Shaping a nanobody against a bacterial cupin domain

The target is a bacterial protein containing a cupin domain, a fold built around a small beta barrel.

Target sequence: MTYTPHEGPPETELQQTETGKRAAGPGWFVVNAREAPWERLEGGGQATLLEPKQHRFEQLGVNVHVLSPGEPSTKYHGESAQEGFLVISGECTLLVEGAERTLRAWDFFHCPAWTHHAIVGAGDGPCAIVMIGHRPDEEIDYPADPAAASYGAAADPPTNSGREAYADWPESAEVAYQEGWLPQVNRG

Starting nanobody: EVQLVESGGGLVQPGGSLRLSCAASGGTFSSYQIGWFRQAPGKEREFVAAIHPKYGGTAYADSVKGRFTISADNSKNTAYLQMNSLKPEDTAVYYCAKGDGGIYSDWGQGTLVTVSS

Computed backbone of the complex, before any changes:
Amino acid sequence: MTYTPHEGPPETELQQTETGKRAAGPGWFVVNAREAPWERLEGGGQATLLEPKQHRFEQLGVNVHVLSPGEPSTKYHGESAQEGFLVISGECTLLVEGAERTLRAWDFFHCPAWTHHAIVGAGDGPCAIVMIGHRPDEEIDYPADPAAASYGAAADPPTNSGREAYADWPESAEVAYQEGWLPQVNRG
Amino acid sequence: EVQLVESGGGLVQPGGSLRLSCAASGGTFSSYQIGWFRQAPGKEREFVAAIHPKYGGTAYADSVKGRFTISADNSKNTAYLQMNSLKPEDTAVYYCAKGDGGIYSDWGQGTLVTVSS
């Protein structure tokens, strides 16, 4: 039996933009989320922009979302891909298949395909959440849900179209990290 | 910069009701959250409730759920805190603030609520 090597990708360069450091190509990189650009959706919070503009991650989508009290991260939905959510700091409300759960730092939500959900900021300040999704994700469902509707986070009418589901939400904008979104890193 | 002015505070007996107002000027009222906080003497300021006027998302502290209701009238650039079933423990100066990205700023000067028999 002989060893069969695989070549790893090169390191890609981070480019400083007006809103933060962003990878320039398809190789590996390290970026601090506090130094990355963010996408802001008024009423829907903000999320990191970790992917290079021209080299979307092929197998896993990953971002950090930050939500104010009462802000939903998405419309209530289920999709064909598995997702995972880890709360880093603060508090949020999980709406899931007719149930409601309070999540706090280090709670993890395992979201198999077609689990209908929405996450809404709670508590008295920012809630930070790592959101991970499998790719490809080819199918999505935006059903009605009275609890999500109370936060402006339900499609009306129900649809399978993201464009239709989000028609009442504002356009997003690229912004820089704002101090206070993520917990401080203390190194003593 | 947003300027916020609270009103509606006063003296009320336990079990009574008050409605506080937070009038906003500057910025686009519906594009940011309004949060209500309160601070009793010798205590830390605590969260009471928040609303996003355009999208309707609300949040409440556990101590006020079911008793307080936050609302907004976008035509008047004003948020309201309806406080029912008031208790002596609700005595505090109530502040409103602009919420942006989960960070509260542009605090008003406050309005005093006293719940006493």
């Amino acid at each position: 039996m002989t060893y069969t090597p695989h070549e790893g990708p090169p390191e890609t360069e981070l480019q400083q933009t007006e809103t933060g450091k962003r990878a320039a190509g398809p190789g590996w990189f390290v970026v601090n989320a506090r130094e990355a650009p963010w996408e802001r959706l008024e009423g829907g919070g903000q999320a990191t922009l970790l992917e290079p503009k021209q080299h979307r991650f092929e197998q896993l989508g990953v971002n950090v979302h930050v939500l104010s009290p009462g802000e939903p991260s998405t419309k209530y939905h289920g999709e064909s891909a598995q997702e995972g959510f880890l709360v880093i700091s603060g508090e949020c409300t999980l709406l899931v298949e007719g149930a409601e759960r309070t999540l706090r730092a280090w709670d993890f939500f395992h979201c198999p395909a077609w689990t209908h959900h929405a996450i809404v900021g709670a508590g008295d300040g920012p809630c930070a959440i790592v959101m991970i999704g499998h790719r490809p994700d080819e199918e999505i469902d935006y059903p009605a849900d009275p609890a999500a509707a109370s936060y402006g986070a339900a499609a009306d009418p129900p649809t399978n179209s993201g464009r239709e589901a989000y028609a009442d939400w504002p356009e997003s904008a690229e912004v820089a990290y704002q101090e206070g979104w993520l917990p401080q890193v203390n190194r003593g | 910069e947003v300027q916020l002015v609270e009103s509606g505070g006063g003296l009320v007996q336990p079990g009574g009701s008050l409605r506080l107002s937070c009038a906003a000027s500057g910025g686009t009222f519906s594009s940011y959250q309004i949060g209500w906080f309160r601070q009793a003497p010798g205590k830390e300021r605590e969260f009471v409730a928040a609303i996003h006027p355009k999208y309707g998302g609300t949040a409440y502290a556990d101590s006020v759920k079911g008793r307080f209701t936050i609302s907004a009238d976008n035509s008047k650039n004003t948020a309201y805190l309806q406080m029912n079933s008031l208790k002596p423990e609700d005595t505090a100066v109530y502040y409103c603030a602009k919420g942006d990205g989960g960070i509260y700023s542009d605090w008003g000067q406050g309005t005093l609520v006293t719940v006493s028999s």

The site we will look at is made mostly of loops. It takes in target residues R40 to Q46, S68 to E71, G123 to P126, a helical patch at S150 and Y151, D168 to P170, and Q178 to W181. Both chains are numbered sequentially, so the nanobody's positions follow no antibody numbering scheme.

Every structure and outcome here is computed, and none is measured. Each variant is compared with the parent sequence, meaning the best design so far, and every replacement is in the binder. At the outset, the nanobody has no reliably predicted placement on the target.

We begin with G102S in CDR3, where the glycine has no known partner. Computed binding goes down. The serine variant cannot be placed reliably either, so contacts offer no explanation.

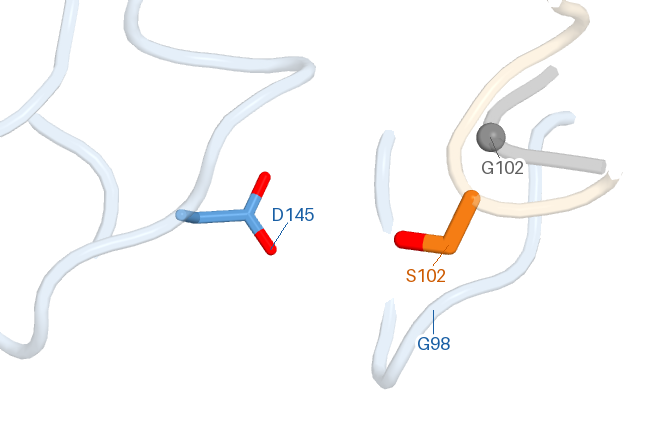
G102S near target G98 and D145, with the old side chain gray, the new one orange and target residues blue. The close-ups each come from a single predicted structure, whose polar contacts are dashed; a bond that most other predictions lack is treated as absent in the text.

The next variant combines S31A in CDR1 with G99L in CDR3, again without known contacts to start from. Computed binding goes up, and this becomes the parent sequence. A pose now emerges in which L99 rests against target S68, while A31 makes no lasting contact. The leucine may give the loop a surface to dock with, though this pair alone cannot assign the credit.

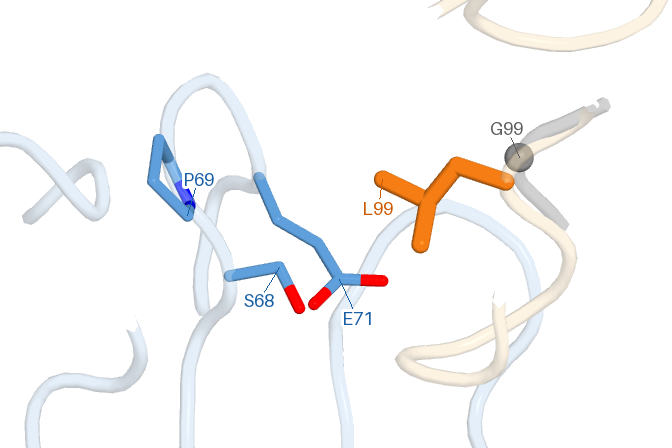
G99L with target S68, P69 and E71.

Now take Y32R, A59Q and G101N. Binder Y32 grazes target E42, A59 sits against target P69, and G101 brushes the target around R40, Q46 and E71. Computed binding goes down sharply, and the pose becomes uncertain. Larger polar groups may be hard to fit at the two small positions, but any of the three could be responsible.

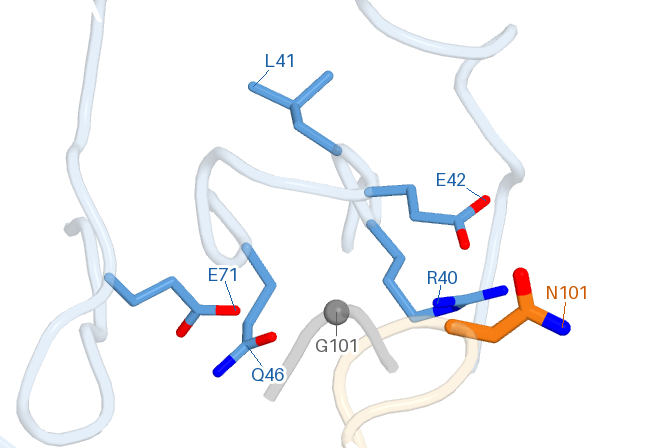
G101N with target R40, L41, E42, Q46 and E71.

Y55W, T58N and L99Y come next. In CDR2, Y55 lies on target S150 to G152 and hydrogen bonds to target D168, and T58 has a backbone hydrogen bond with target Y151. Binder L99 covers target S68. Down goes computed binding, by a wide margin. No dependable pose remains, perhaps because the larger rings crowd existing contacts.

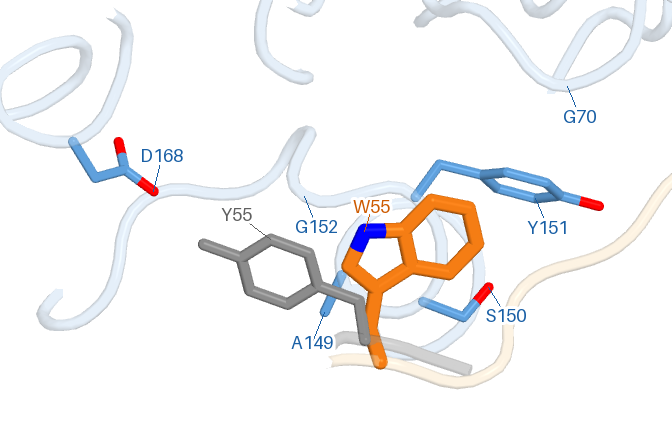
Y55W with target S150, Y151, G152 and D168.

Y32W and Y104V alter two lightly engaged tyrosines, the first beside target E42 and the second beside target S68 and P69. Computed binding goes far down, and the nanobody loses its defined placement. Such faint contacts hardly explain this, although the tyrosines may help shape the binder's loops.

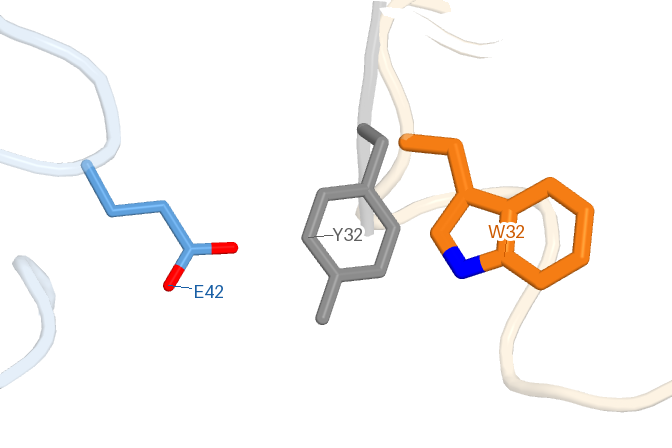
Y32W beside target E42.

Y55L, on its own, replaces the ring that lies on target S150 to G152 and bonds to target D168. The result is a large step down in computed binding, with no trustworthy pose. Leucine has neither a flat ring nor a hydroxyl, and this parent sequence seems to depend on what tyrosine provides.

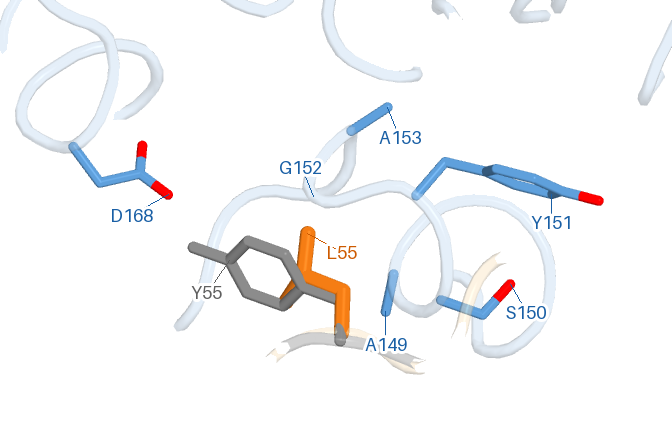
Y55L with target S150, Y151, G152 and D168.

With Y32G and T58I, we change the light contact with target E42 and the residue whose backbone bonds to target Y151. Computed binding goes down steeply, leaving the pose unresolved. Glycine could loosen CDR1, or isoleucine could disturb CDR2, and we cannot separate the two.

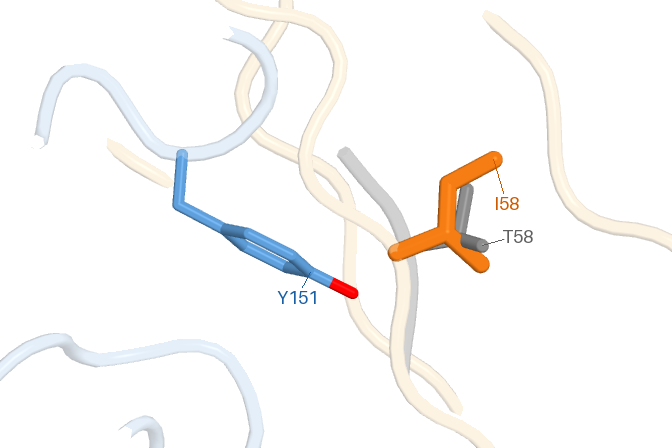
T58I beside target Y151.

Q33L, in CDR1, replaces a glutamine that touches target G70 and hydrogen bonds to its backbone. Here computed binding goes up, and L33 is carried forward. The leucine lies against both G70 and E71 of the target. Broader nonpolar contact apparently outweighs the lost hydrogen bond, and even a glutamate offers methylene groups to pack against.

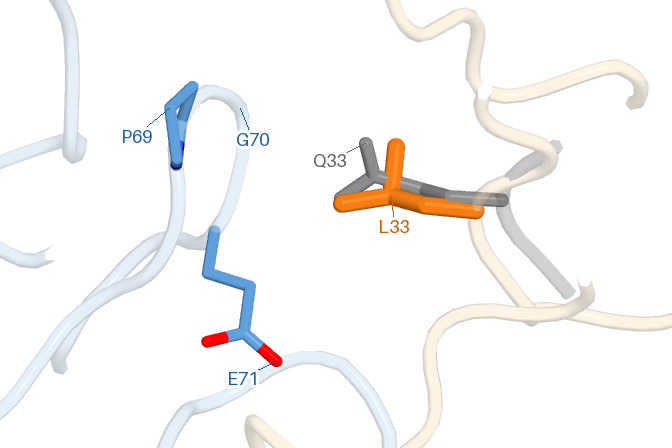
Q33L with target P69, G70 and E71.

Next, Y55L is joined by G101L and I103L. Binder Y55 still holds target S150 to G152 and D168. Binder G101 skims target R40, E42, Q46 and W181, and I103 just reaches that same tryptophan. Computed binding goes up, and all three enter the parent sequence.

The pose shifts. Binder L101 now leans on target Q178 and makes a backbone hydrogen bond with target W181, while L103 covers target G180 and W181. Binder L55 only grazes target D168 to P170. Binder T58 trades its bond to target Y151 for backbone pairing with target S150. In the framework, F47 swaps packing on target D124 for a backbone hydrogen bond, and E46 comes near that like-charged aspartate. Since Y55L alone was harmful earlier, the new CDR3 contacts plausibly make the tyrosine dispensable.

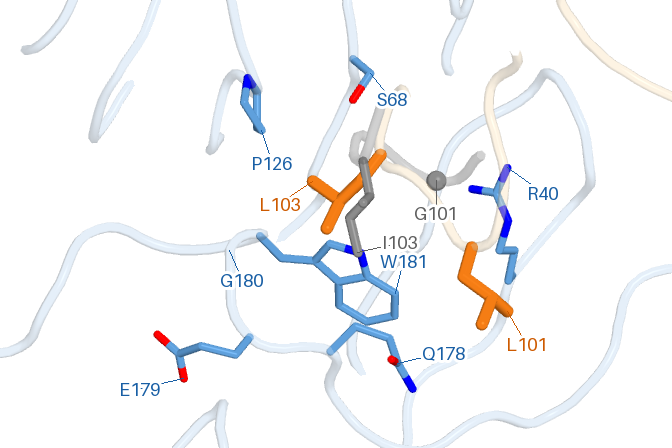
G101L and I103L with target residues including Q178, G180 and W181.

Consider A50V, G57N and G102F. Binder A50 lightly touches target P69, G57 skims target S150 to G152, and G102 has a backbone hydrogen bond to target S68. Computed binding goes a long way down, and no clear pose survives. Each replacement enlarges a very small residue, so crowding is a reasonable guess.

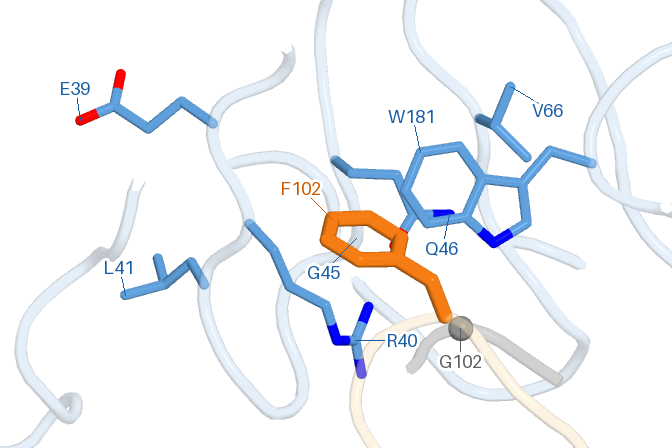
G102F with target residues including R40, Q46, V66 and W181.

L33A, L55Y and L101A exchange three leucines, which contact target G70, D168 to P170, and Q178 and W181, respectively. Computed binding goes down heavily, and the placement is lost. The alanines probably remove useful packing, and restoring the tyrosine does not make up for it.

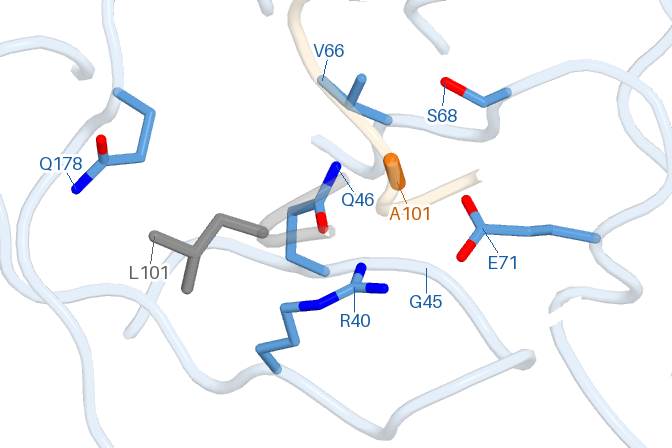
L101A with target residues including R40, Q46, S68 and Q178.

Then come H52N, T58S and G102Y. Binder H52 brushes target E42 and G43, while the backbones of T58 and G102 bond to target S150 and S68. For this set, computed binding goes far down, with no settled pose. A ring at binder position 102 may not fit, though the other replacements could also contribute.

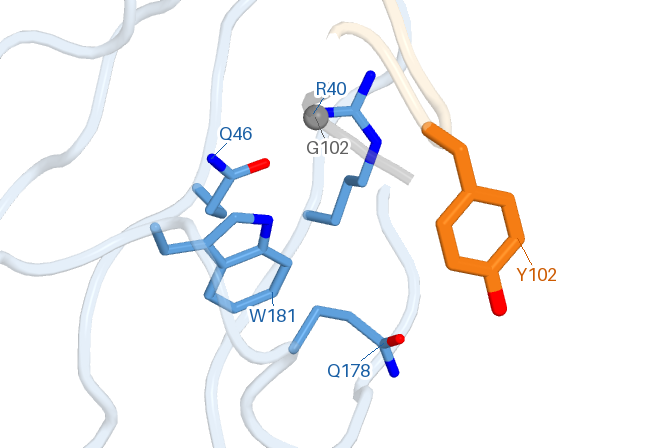
G102Y with target R40, Q46, Q178 and W181.

A31S restores the original residue at a position with no steady target contact. Computed binding stays about level, and the parent sequence keeps its alanine. The serine just grazes target E42. This suggests that G99L was the working half of the earlier pair.

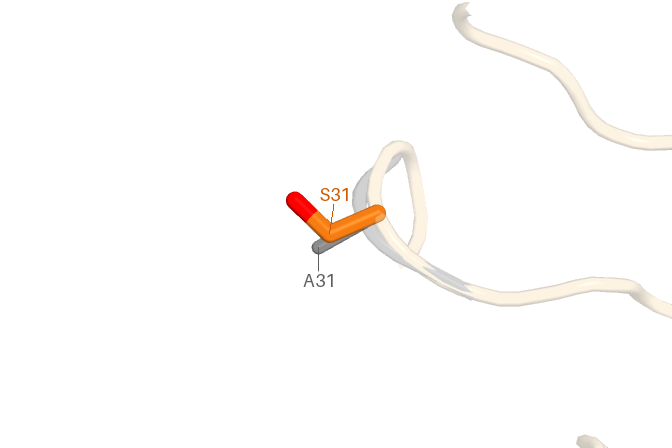
A31S, with no target residue close enough to be drawn.

Now we try L55Y, L101G and L103E. Binder L55 skims target D168 to P170, and the two CDR3 leucines hold target Q178, G180 and W181. Computed binding goes down.

The pose moves again. Binder Y55 returns to target S150 to G152, H52 engages target G70 and Y151, and T58 loses its pairing with target S150. Binder G101 makes a backbone hydrogen bond to target R40, and E103 scarcely reaches target Q178. The regained contacts seem a poor exchange for the leucine packing around target W181.

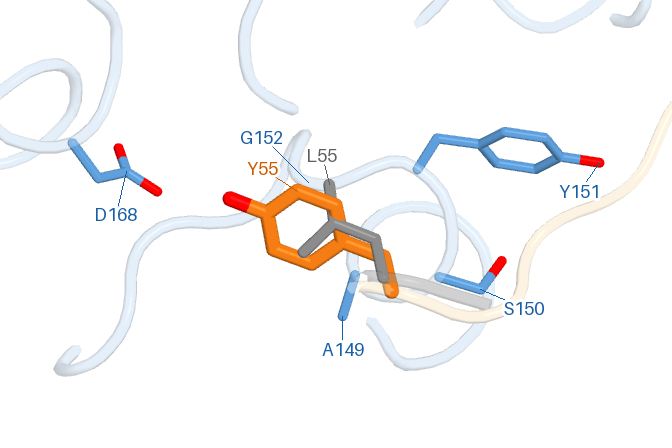
L55Y with target S150, Y151, G152 and D168.

T58D and G102E put acids at the positions whose backbones bond to target S150 and S68. Computed binding goes down markedly, and the pose is no longer dependable. Added negative charge may suit this acid-rich site poorly, or these positions may simply be sensitive to shape.

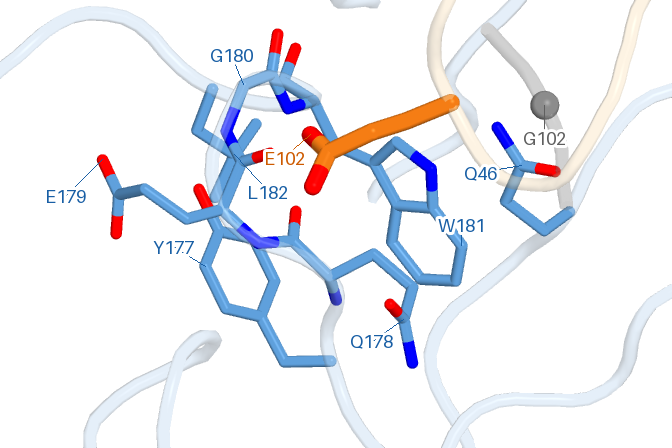
G102E with target residues including Q46, Q178, E179 and W181.

In the variant with L55R and D100Y, the old leucine barely reaches target D168 to P170, and the old aspartate sits near target E42, a like charge. Computed binding goes up, and both replacements are kept. Binder R55 hydrogen bonds to the backbone of target G43 and lies against target W169. Binder Y100 lightly touches target E42, and L99 regains its packing on target S68. Arginine suits a backbone carbonyl beside an aromatic ring, and removing the aspartate should ease repulsion. Either or both could explain the gain.

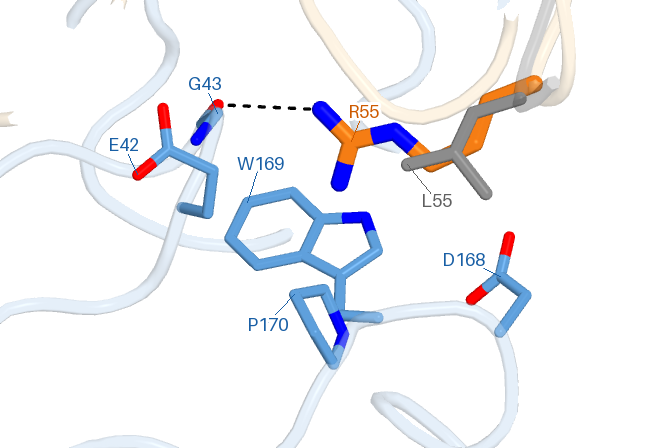
L55R with target E42, G43, D168, W169 and P170.

A59S and L99K replace an alanine resting on target Y151 and a leucine resting on target S68 and E71. Computed binding goes down a great deal, with no reliable pose. Both make a nonpolar contact more polar, which probably costs more than any attraction between the lysine and nearby acids repays.

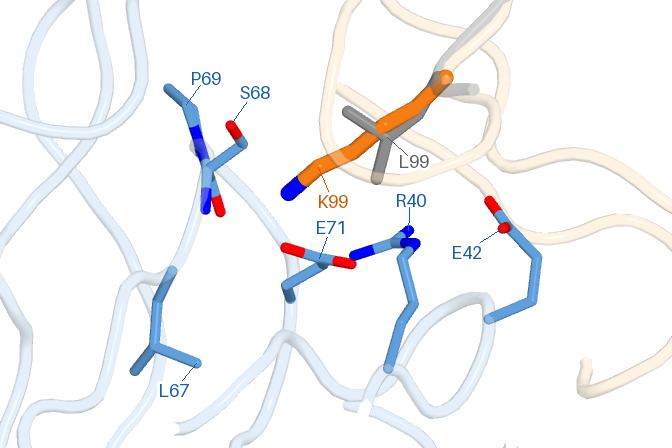
L99K with target residues including E42, S68, P69 and E71.

The best design overall is the one that gained R55 and Y100. Relative to the start it carries S31A, Q33L, Y55R, G99L, D100Y, G101L and I103L. Its computed binding is far higher, and its interface is predicted with confidence.

Final nanobody: EVQLVESGGGLVQPGGSLRLSCAASGGTFSAYLIGWFRQAPGKEREFVAAIHPKRGGTAYADSVKGRFTISADNSKNTAYLQMNSLKPEDTAVYYCAKLYLGLYSDWGQGTLVTVSS

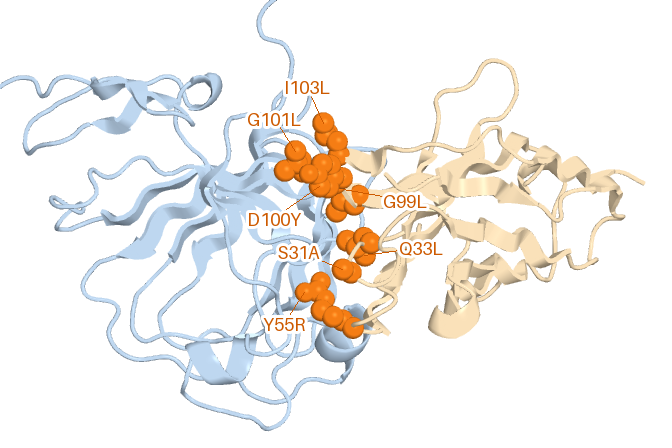
The whole final complex, with the target pale blue, the binder pale orange and side chains that differ from the start as orange spheres.

So what does this target want? The predictions favor nonpolar packing on two patches. Target S68 to E71 takes binder L33 and L99, supported by F47 and Y104. Target Q178 to W181 takes binder L101 and L103. Between those two leucines, the predictions favor glycine at 102, with its backbone bonded to target S68.

At binder position 55 the preference depends on context, with tyrosine favored before the CDR3 leucines at 101 and 103 arrive, and arginine, alongside an uncharged residue at 100, afterward. Binder T58 and A59 hold target S150 and Y151, Y32 rests on target E42, and framework K65 forms a salt bridge with target E100.

The predictions argue against shrinking or charging the packing leucines, enlarging G102, adding acids at the interface, or disturbing Y32 and T58. Most of those warnings come from combined replacements, so they are firmer as a pattern than for any single residue.